The target is methylated-DNA--[protein]-cysteine S-methyltransferase from Lactococcus.

Target sequence, possibly a single domain of the protein: MKKVLYKNYFETPLGQMVSITDLERLYLLEFIERKNLGKELEKLKALFKMEQNELSTRVEKEVGEYFRGERKRFDLPLVLEGTEFQKKIWLEVEQTPFGQTRSYKEIAQKIGNPRASIAVGAANAANRYAIIIPCHRLKKSTGKLAGYAAGIWRKEWLLNFEEEVENDS

Starting minibinder sequence: SDEDARRLRKLMRAFMAMDKPSVEELERLIAEAEAILARTDDSDPDQKKLVLRLLRMLREALAKRRREEAQ

Co-folded model of the target and the binder:
Amino acid sequence: MKKVLYKNYFETPLGQMVSITDLERLYLLEFIERKNLGKELEKLKALFKMEQNELSTRVEKEVGEYFRGERKRFDLPLVLEGTEFQKKIWLEVEQTPFGQTRSYKEIAQKIGNPRASIAVGAANAANRYAIIIPCHRLKKSTGKLAGYAAGIWRKEWLLNFEEEVENDS
Amino acid sequence: SDEDARRLRKLMRAFMAMDKPSVEELERLIAEAEAILARTDDSDPDQKKLVLRLLRMLREALAKRRREEAQ
């Protein structure tokens, strides 16, 4: 018997996003144009209902606050499904401050595996929580953008936006 | 251009921050977004998509406010 999860679509300046929740936890938050979104949804092994609940309303509200420059950190109950290595990476990426960037190498060093920068990139690409786990804040050591599942132009936009919000503060 | 990209981000932030914007405020934002669109050619499809999205959001908000003020 598949679990039931709730799907909610909402608009942002960068396009439509979808949230997947149960009544207590967030399972996915992505731009609808994310590469392989359908495959990521299939991995949840759930029946989806098009229905808003208290949590999905809160997700939409907090994302709206982020795009207004009013929210720089999220306090949402995430389901982190992955290897122990992936979870370490996502928790460390989450600490990257709004308006700042870190390299994949810096993340690898911080989690105690300095040779793992390629694996950090792979875990970053597997992130199911756009914006909340701020994979857009990671760059190569050269400063060059490596990629973004929802399109590198969104990554550039988010970085410029965050810098401008910080400069206006 | 980089300047228009920054203007577009600023317009988006301004609209998102407004609580119950007036018809006049929305018309001003629409005019600014239309000016950016006029300067955005087809070689920059990501910026064109973004400005068209903002215009759609603004025009929907304007139509809503006009219905409310007509009642």
């Amino acid at each position: 018997m598949k679990k039931v999860l709730y799907k909610n679509y909402f608009e942002t300046p960068l396009g439509q996003m979808v949230s997947i929740t149960d009544l207590e936890r967030l399972y996915l938050l992505e731009f609808i144009e994310r590469k392989n979104l359908g495959k990521e949804l299939e991995k949840l092994k759930a029946l989806f209902k098009m229905e808003q609940n208290e949590l999905s309303t809160r997700v939409e509200k907090e994302v709206g606050e982020y795009f207004r420059g009013e929210r720089k950190r999220f306090d949402l109950p995430l389901v982190l499904e992955g290897t122990e290595f992936q979870k370490k990476i996502w928790l460390e990426v989450e600490q990257t401050p709004f308006g700042q960037t870190r390299s994949y190498k810096e993340i690898a060093q911080k989690i105690g595996n300095p040779r793992a920068s390629i694996a950090v990139g792979a875990a970053n690409a597997a992130n199911r929580y756009a914006i909340i786990i701020p994979c857009h804040r990671l760059k190569k050591s050269t400063g060059k953008l490596a990629g973004y599942a929802a399109g590198i132009w969104r990554k550039e936009w988010l970085l410029n936006f965050e810098e401008e919000v910080e400069n206006d503060s | 251009s980089d300047e228009d990209a920054r203007r577009l981000r600023k317009l988006m932030r301004a609209f998102m921050a407004m609580d119950k914007p007036s018809v006049e405020e929305l018309e001003r934002l629409i005019a600014e977004a239309e000016a950016i669109l006029a300067r955005t050619d087809d070689s920059d499809p990501d910026q064109k998509k973004l400005v068209l999205r903002l215009l759609r959001m603004l025009r929907e908000a304007l139509a809503k406010r006009r219905r409310e003020e007509a009642q």

Nothing here is measured: all structures and effects on binding are computed predictions.

The first mutant carries L50A in helix 3 of the binder, and the reading is a probable loss in predicted affinity against the starting design. L50 rests against target L14 and W153, and with alanine the binder has no reliable placement. In this setting, the leucine may supply hydrophobic contact that helix 3 cannot spare. The starting design remains the running best.

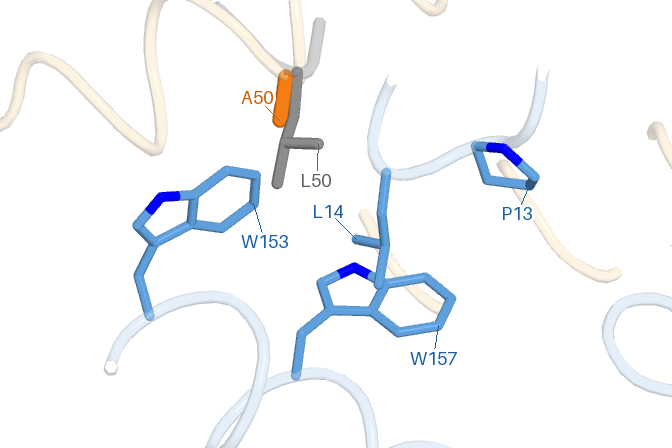
Binder L50A beside target P13, L14, W153 and W157, with the old side chain in gray, the new one in orange and target residues in blue. Here and below, any dashes link polar atoms that lie close in one sampled model; the discussion ignores those that don't recur across predictions.

For binding to the target, A17G, K49H and M57L together are predicted to be very harmful. Binder A17 only grazes target R68, and K49 and M57 make no lasting contact, so the old contacts do little to explain why the mutant cannot be placed with confidence. Glycine may destabilize helix 1, but its effect is not isolated.

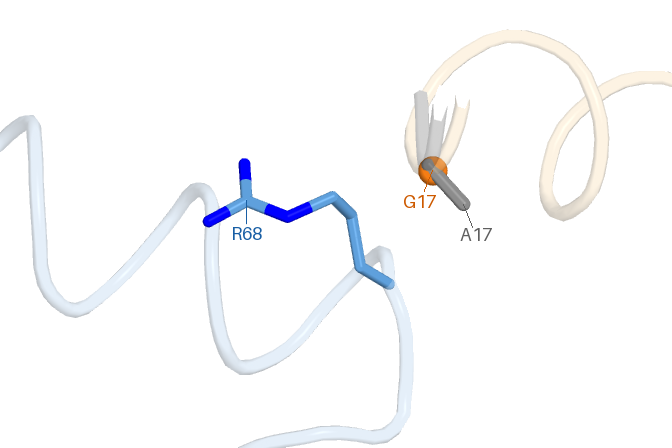
Binder A17G beside target R68.

The complex bearing K49H, R53S and L54G is predicted to be tighter than that of the running best. H49 meets target W153, which the lysine did not. S53 gives up the arginine's salt bridge to target E11 and only brushes P13 and G15, while position 54 stays out of contact. Binder L50 gains target W157 as M12 loses it, and M57 reaches target E11 and T12. Smaller side chains may let helix 3 settle differently. All three replacements are carried forward.

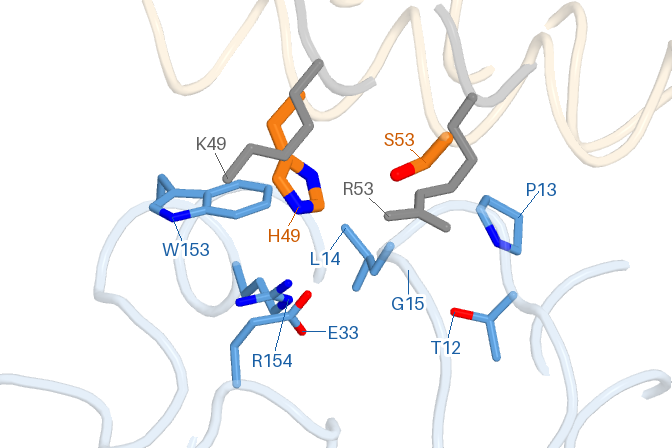
Binder R53S and K49H among target T12, P13, L14, G15, E33, W153 and R154.

Q47G probably makes no real difference to predicted affinity. Neither glutamine nor glycine at this helix 3 position engages the target consistently, and the running best keeps Q47.

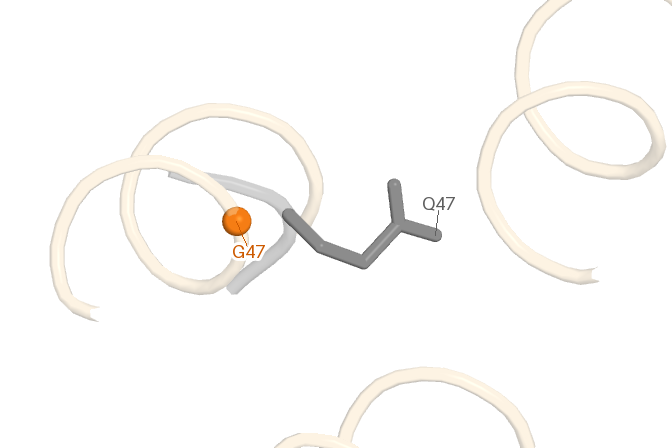
Binder Q47G, with no target residue near enough to draw.

M57E is very harmful to modelled binding. Binder M57, in helix 3, lies along target E11, T12 and P13, and the mutant yields no dependable complex. Glutamate presumably suits this site poorly because it trades a flexible nonpolar chain for a negative charge next to target E11.

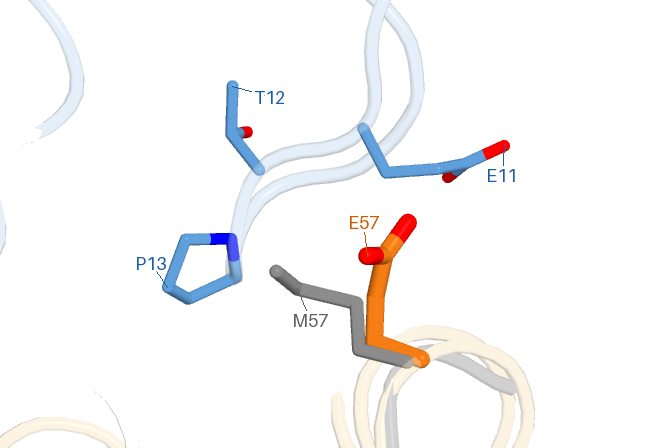
Binder M57E, laid onto the earlier design's pose, beside target E11, T12 and P13.

With M12S in helix 1, the complex is expected to be looser than with the running best. Serine still touches target P13, as methionine did, while binder M16 gains target G64 and F67 and binder E60 gains target E11. These contacts do not account for the loss, although serine offers the proline ring less nonpolar surface.

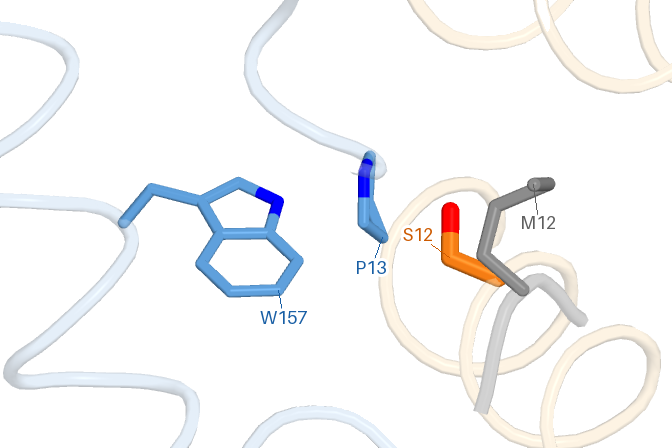
Binder M12S beside target P13 and W157.

The reading on M16F is a large loss in predicted affinity. M16, in helix 1, leans on target R68, and the mutant's position on the target is uncertain. A rigid ring may be harder to accommodate than flexible methionine without disturbing the neighbouring contacts.

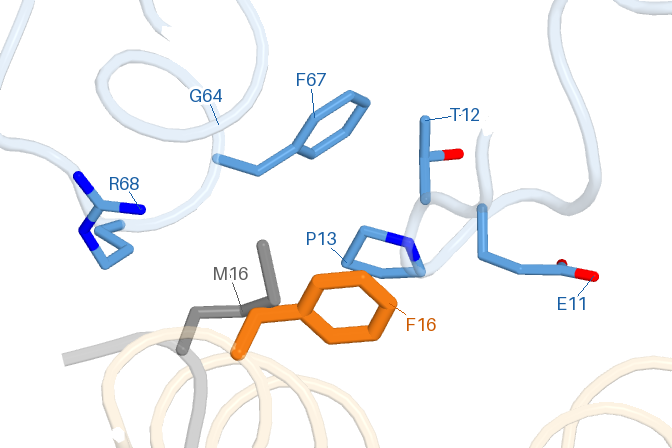
Binder M16F among target E11, T12, P13, G64, F67 and R68.

For binding, M12V is predicted to be very harmful. Methionine contacts target P13, whereas the valine mutant has no well-defined bound position. Valine is also hydrophobic, but shorter and less suited to a helix. Taken with the serine result, this suggests that methionine's reach matters.

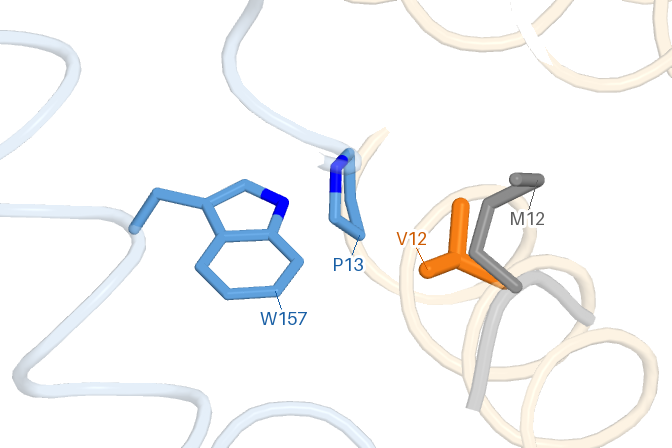
Binder M12V beside target P13 and W157.

The complex bearing L37R, D46N and S53Y is predicted to be much tighter than that of the running best. Where serine hardly reached the target, Y53 lies against target L14 and G15 and hydrogen bonds to E33 and R154. N46 stays against target W153 without the aspartate's hydrogen bond, and binder H49 largely loses that tryptophan. Position 37, in helix 2, makes no stable contact before or after. Tyrosine, with its broad ring and polar tip, is a plausible source of the gain, but is not tested alone. This mutant becomes the running best.

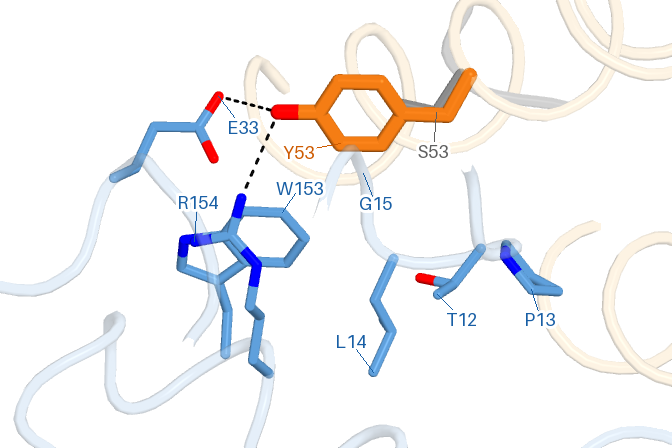
Binder S53Y among target T12, P13, L14, G15, E33, W153 and R154.

R9A, N46H and R56Q together read as a large loss in predicted affinity. Binder R9, in helix 1, stretches across target W157, N160 and F161 and forms a salt bridge with E164. Binder N46 touches target W153, and R56 pairs with target E11. No convincing complex emerges for the mutant, possibly because both salt bridges are removed at once.

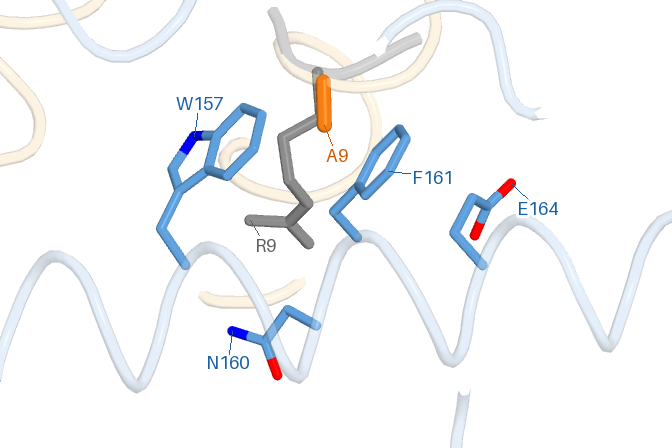
Binder R9A beside target W157, N160, F161 and E164.

For modelled binding, the combination of R6M, R9M and L50I is very harmful. M9 retains target W157, N160 and F161 but cannot form the salt bridge to E164, and I50 retains target W153 and W157 but loses L14. Binder M6 and K10 now rest against target E164, and Y53 against target W153, apparently without compensating. The missing charge at position 9 and the altered shape at position 50 could both contribute.

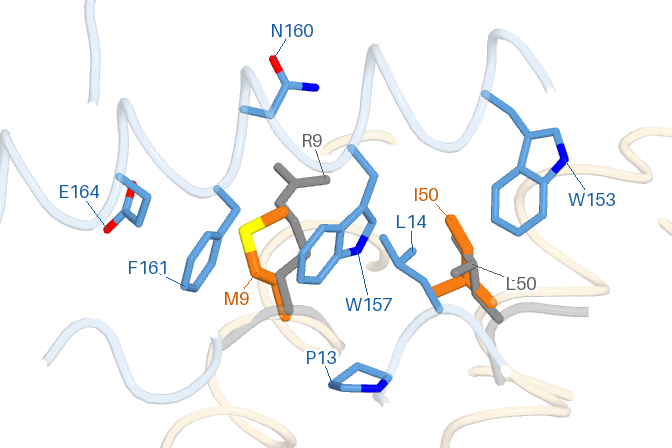
Binder R9M and L50I among target P13, L14, W153, W157, N160, F161 and E164.

With R9H, M12F and A17W, the complex is expected to be far looser than with the running best. The original residues meet the target around W157 and E164, at P13 and at R68, respectively, and the mutant cannot be reliably positioned. Histidine lacks arginine's reach and dependable charge, and the large rings may crowd helix 1 against the target.

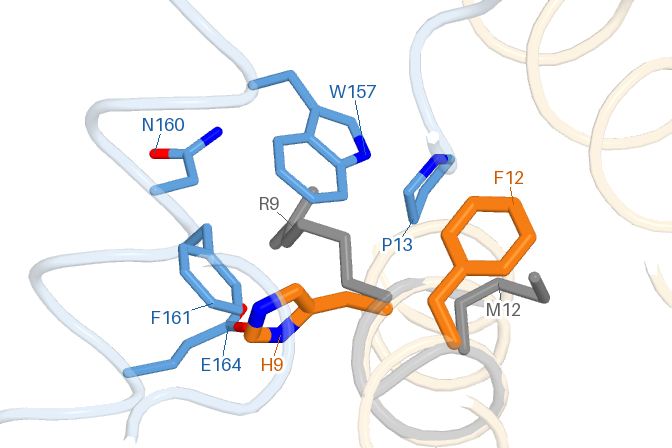
Binder R9H and M12F, laid onto the earlier design's pose, beside target P13, W157, N160, F161 and E164.

The reading on M57L alone is a probable loss in predicted affinity. Leucine keeps target E11 but not T12 or P13. Binder R13, L50 and Y53 also lose target V165, W157 and L14, respectively, although M16 gains target P13, H49 regains target W153 and Y53 hydrogen bonds to target E11. Methionine's longer, unbranched chain seems to follow this stretch of the target better.

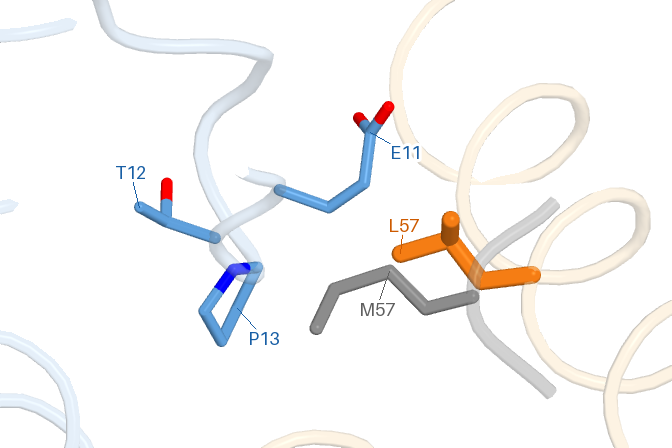
Binder M57L beside target E11, T12 and P13.

R9L, H49N and L50R are jointly predicted to be very harmful to binding. L9 covers the arginine's patch without the salt bridge to target E164, and N49 touches target W153. R50 gains a salt bridge to target E156 but loses L14. Binder M16 replaces M12 against target P13, and binder R13 loses its hold on target R68, including a backbone hydrogen bond. The new charge pair apparently cannot offset these losses.

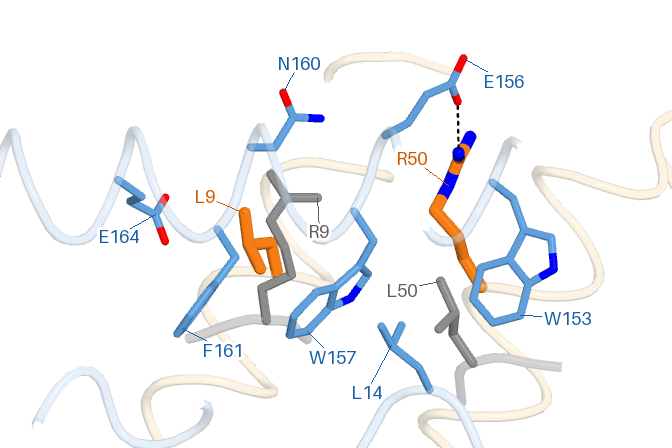
Binder R9L and L50R among target L14, W153, E156, W157, N160, F161 and E164.

The complex bearing M12I, A17M and M57V is computed to be far looser than that of the running best. Binder M12 and M57 both touch target P13 and A17 sits against target R68, but the mutant's placement is unresolved. The result agrees with the losses seen when either methionine alone becomes a branched residue, and the role of A17M cannot be separated.

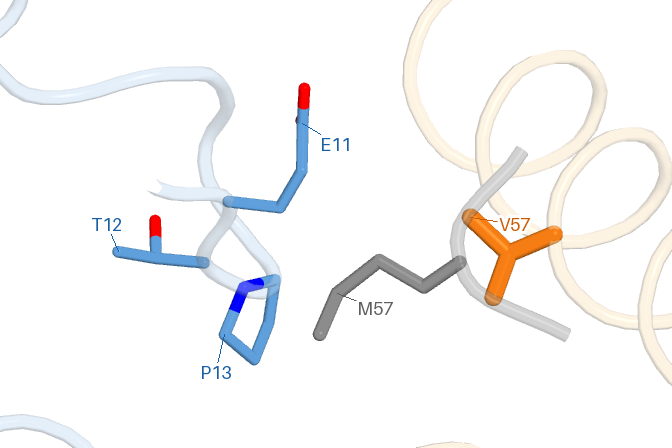
Binder M57V beside target E11, T12 and P13.

For K10R, M16F and R56L, the reading is a large loss in predicted affinity. R10 forms salt bridges to target E164 and D168 that lysine did not, while L56 forfeits the one to target E11. F16 contacts target T12, P13, G64 and F67 in place of R68. Binder R13 shifts from target R68 and V165 to W157 and the backbone of F67. Since M16F also fares badly alone, the ring may be displacing helix 1 despite the new contacts.

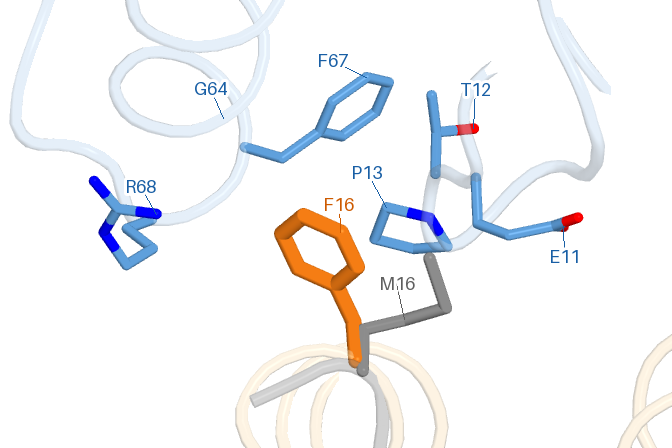
Binder M16F, with the old binder laid onto the new pose, among target E11, T12, P13, G64, F67 and R68.

Applied to the current running best, L50A is predicted to be beneficial for binding. Alanine keeps target W153 and gives up L14 and W157. Binder M16 gains target P13 and F67, and N46 hydrogen bonds to target E156, while Y53 loses its hydrogen bond to target R154 and R56 its salt bridge to target E11. The same replacement is unfavorable in the starting design, so its effect depends on the surrounding sequence. With Y53 now covering target L14, a small residue may let the helices seat more comfortably. L50A is carried forward.

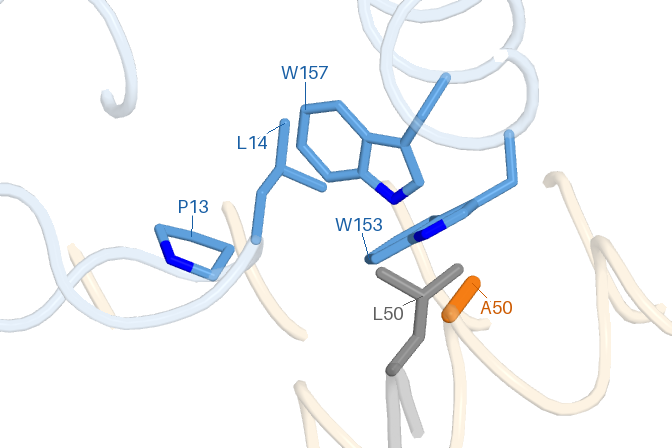
Binder L50A beside target P13, L14, W153 and W157.

With R9D, A17I and E60I, the complex is expected to be far looser than with the running best. The mutant has no trustworthy bound arrangement. Aspartate would put a negative charge where R9 pairs with target E164, and isoleucine adds bulk where A17 meets target R68. Any benefit from removing the like charge of binder E60 near target E11 cannot be seen in this combination.

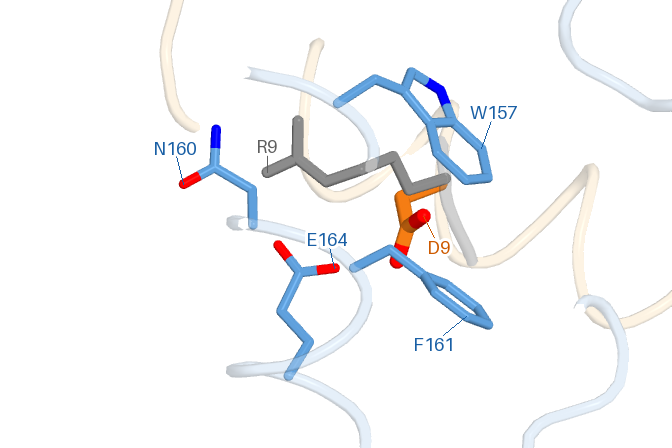
Binder R9D, laid onto the earlier design's pose, beside target W157, N160, F161 and E164.

The best design overall carries L37R, D46N, K49H, L50A, R53Y (by way of serine) and L54G. Its interface is modelled with confidence, and it is predicted to bind far better than the starting design.

Final sequence: SDEDARRLRKLMRAFMAMDKPSVEELERLIAEAEAIRARTDDSDPNQKHAVLYGLRMLREALAKRRREEAQ

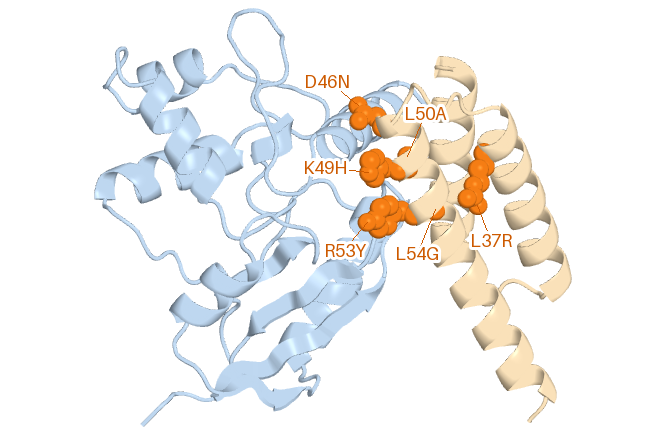
The whole final complex, with the target in pale blue, the binder in pale orange and the side chains that differ from the start as orange spheres.

The predictions favor a binder that engages this target through helices 1 and 3. On helix 1, they favor arginine at position 9, whose long chain covers target W157, N160 and F161 while its charge pairs with E164. Every mutant lacking it fares much worse, although each carries other replacements too. Binder R13, never varied, hydrogen bonds to the backbone of target R68, and a small A17 sits against the same residue. Flexible methionines are preferred at binder positions 12, 16 and 57, around target P13, and single replacements support each of them.

On helix 3, the predictions also favor tyrosine at position 53, against target L14, G15 and W153 and hydrogen bonded to E33, with binder N46 and H49 beside target W153. The evidence for these residues comes from grouped replacements. Position 50 depends on context, with leucine preferred to alanine in the starting design and alanine preferred once its neighbours have changed.

The changes to avoid, according to the predictions, are removing the positive charge at binder position 9, shortening or branching the methionines at 12 and 57, placing phenylalanine at 16, and placing an acid at 57 beside target E11. Added contacts or salt bridges do not by themselves signal better predicted binding, particularly when existing ones are displaced.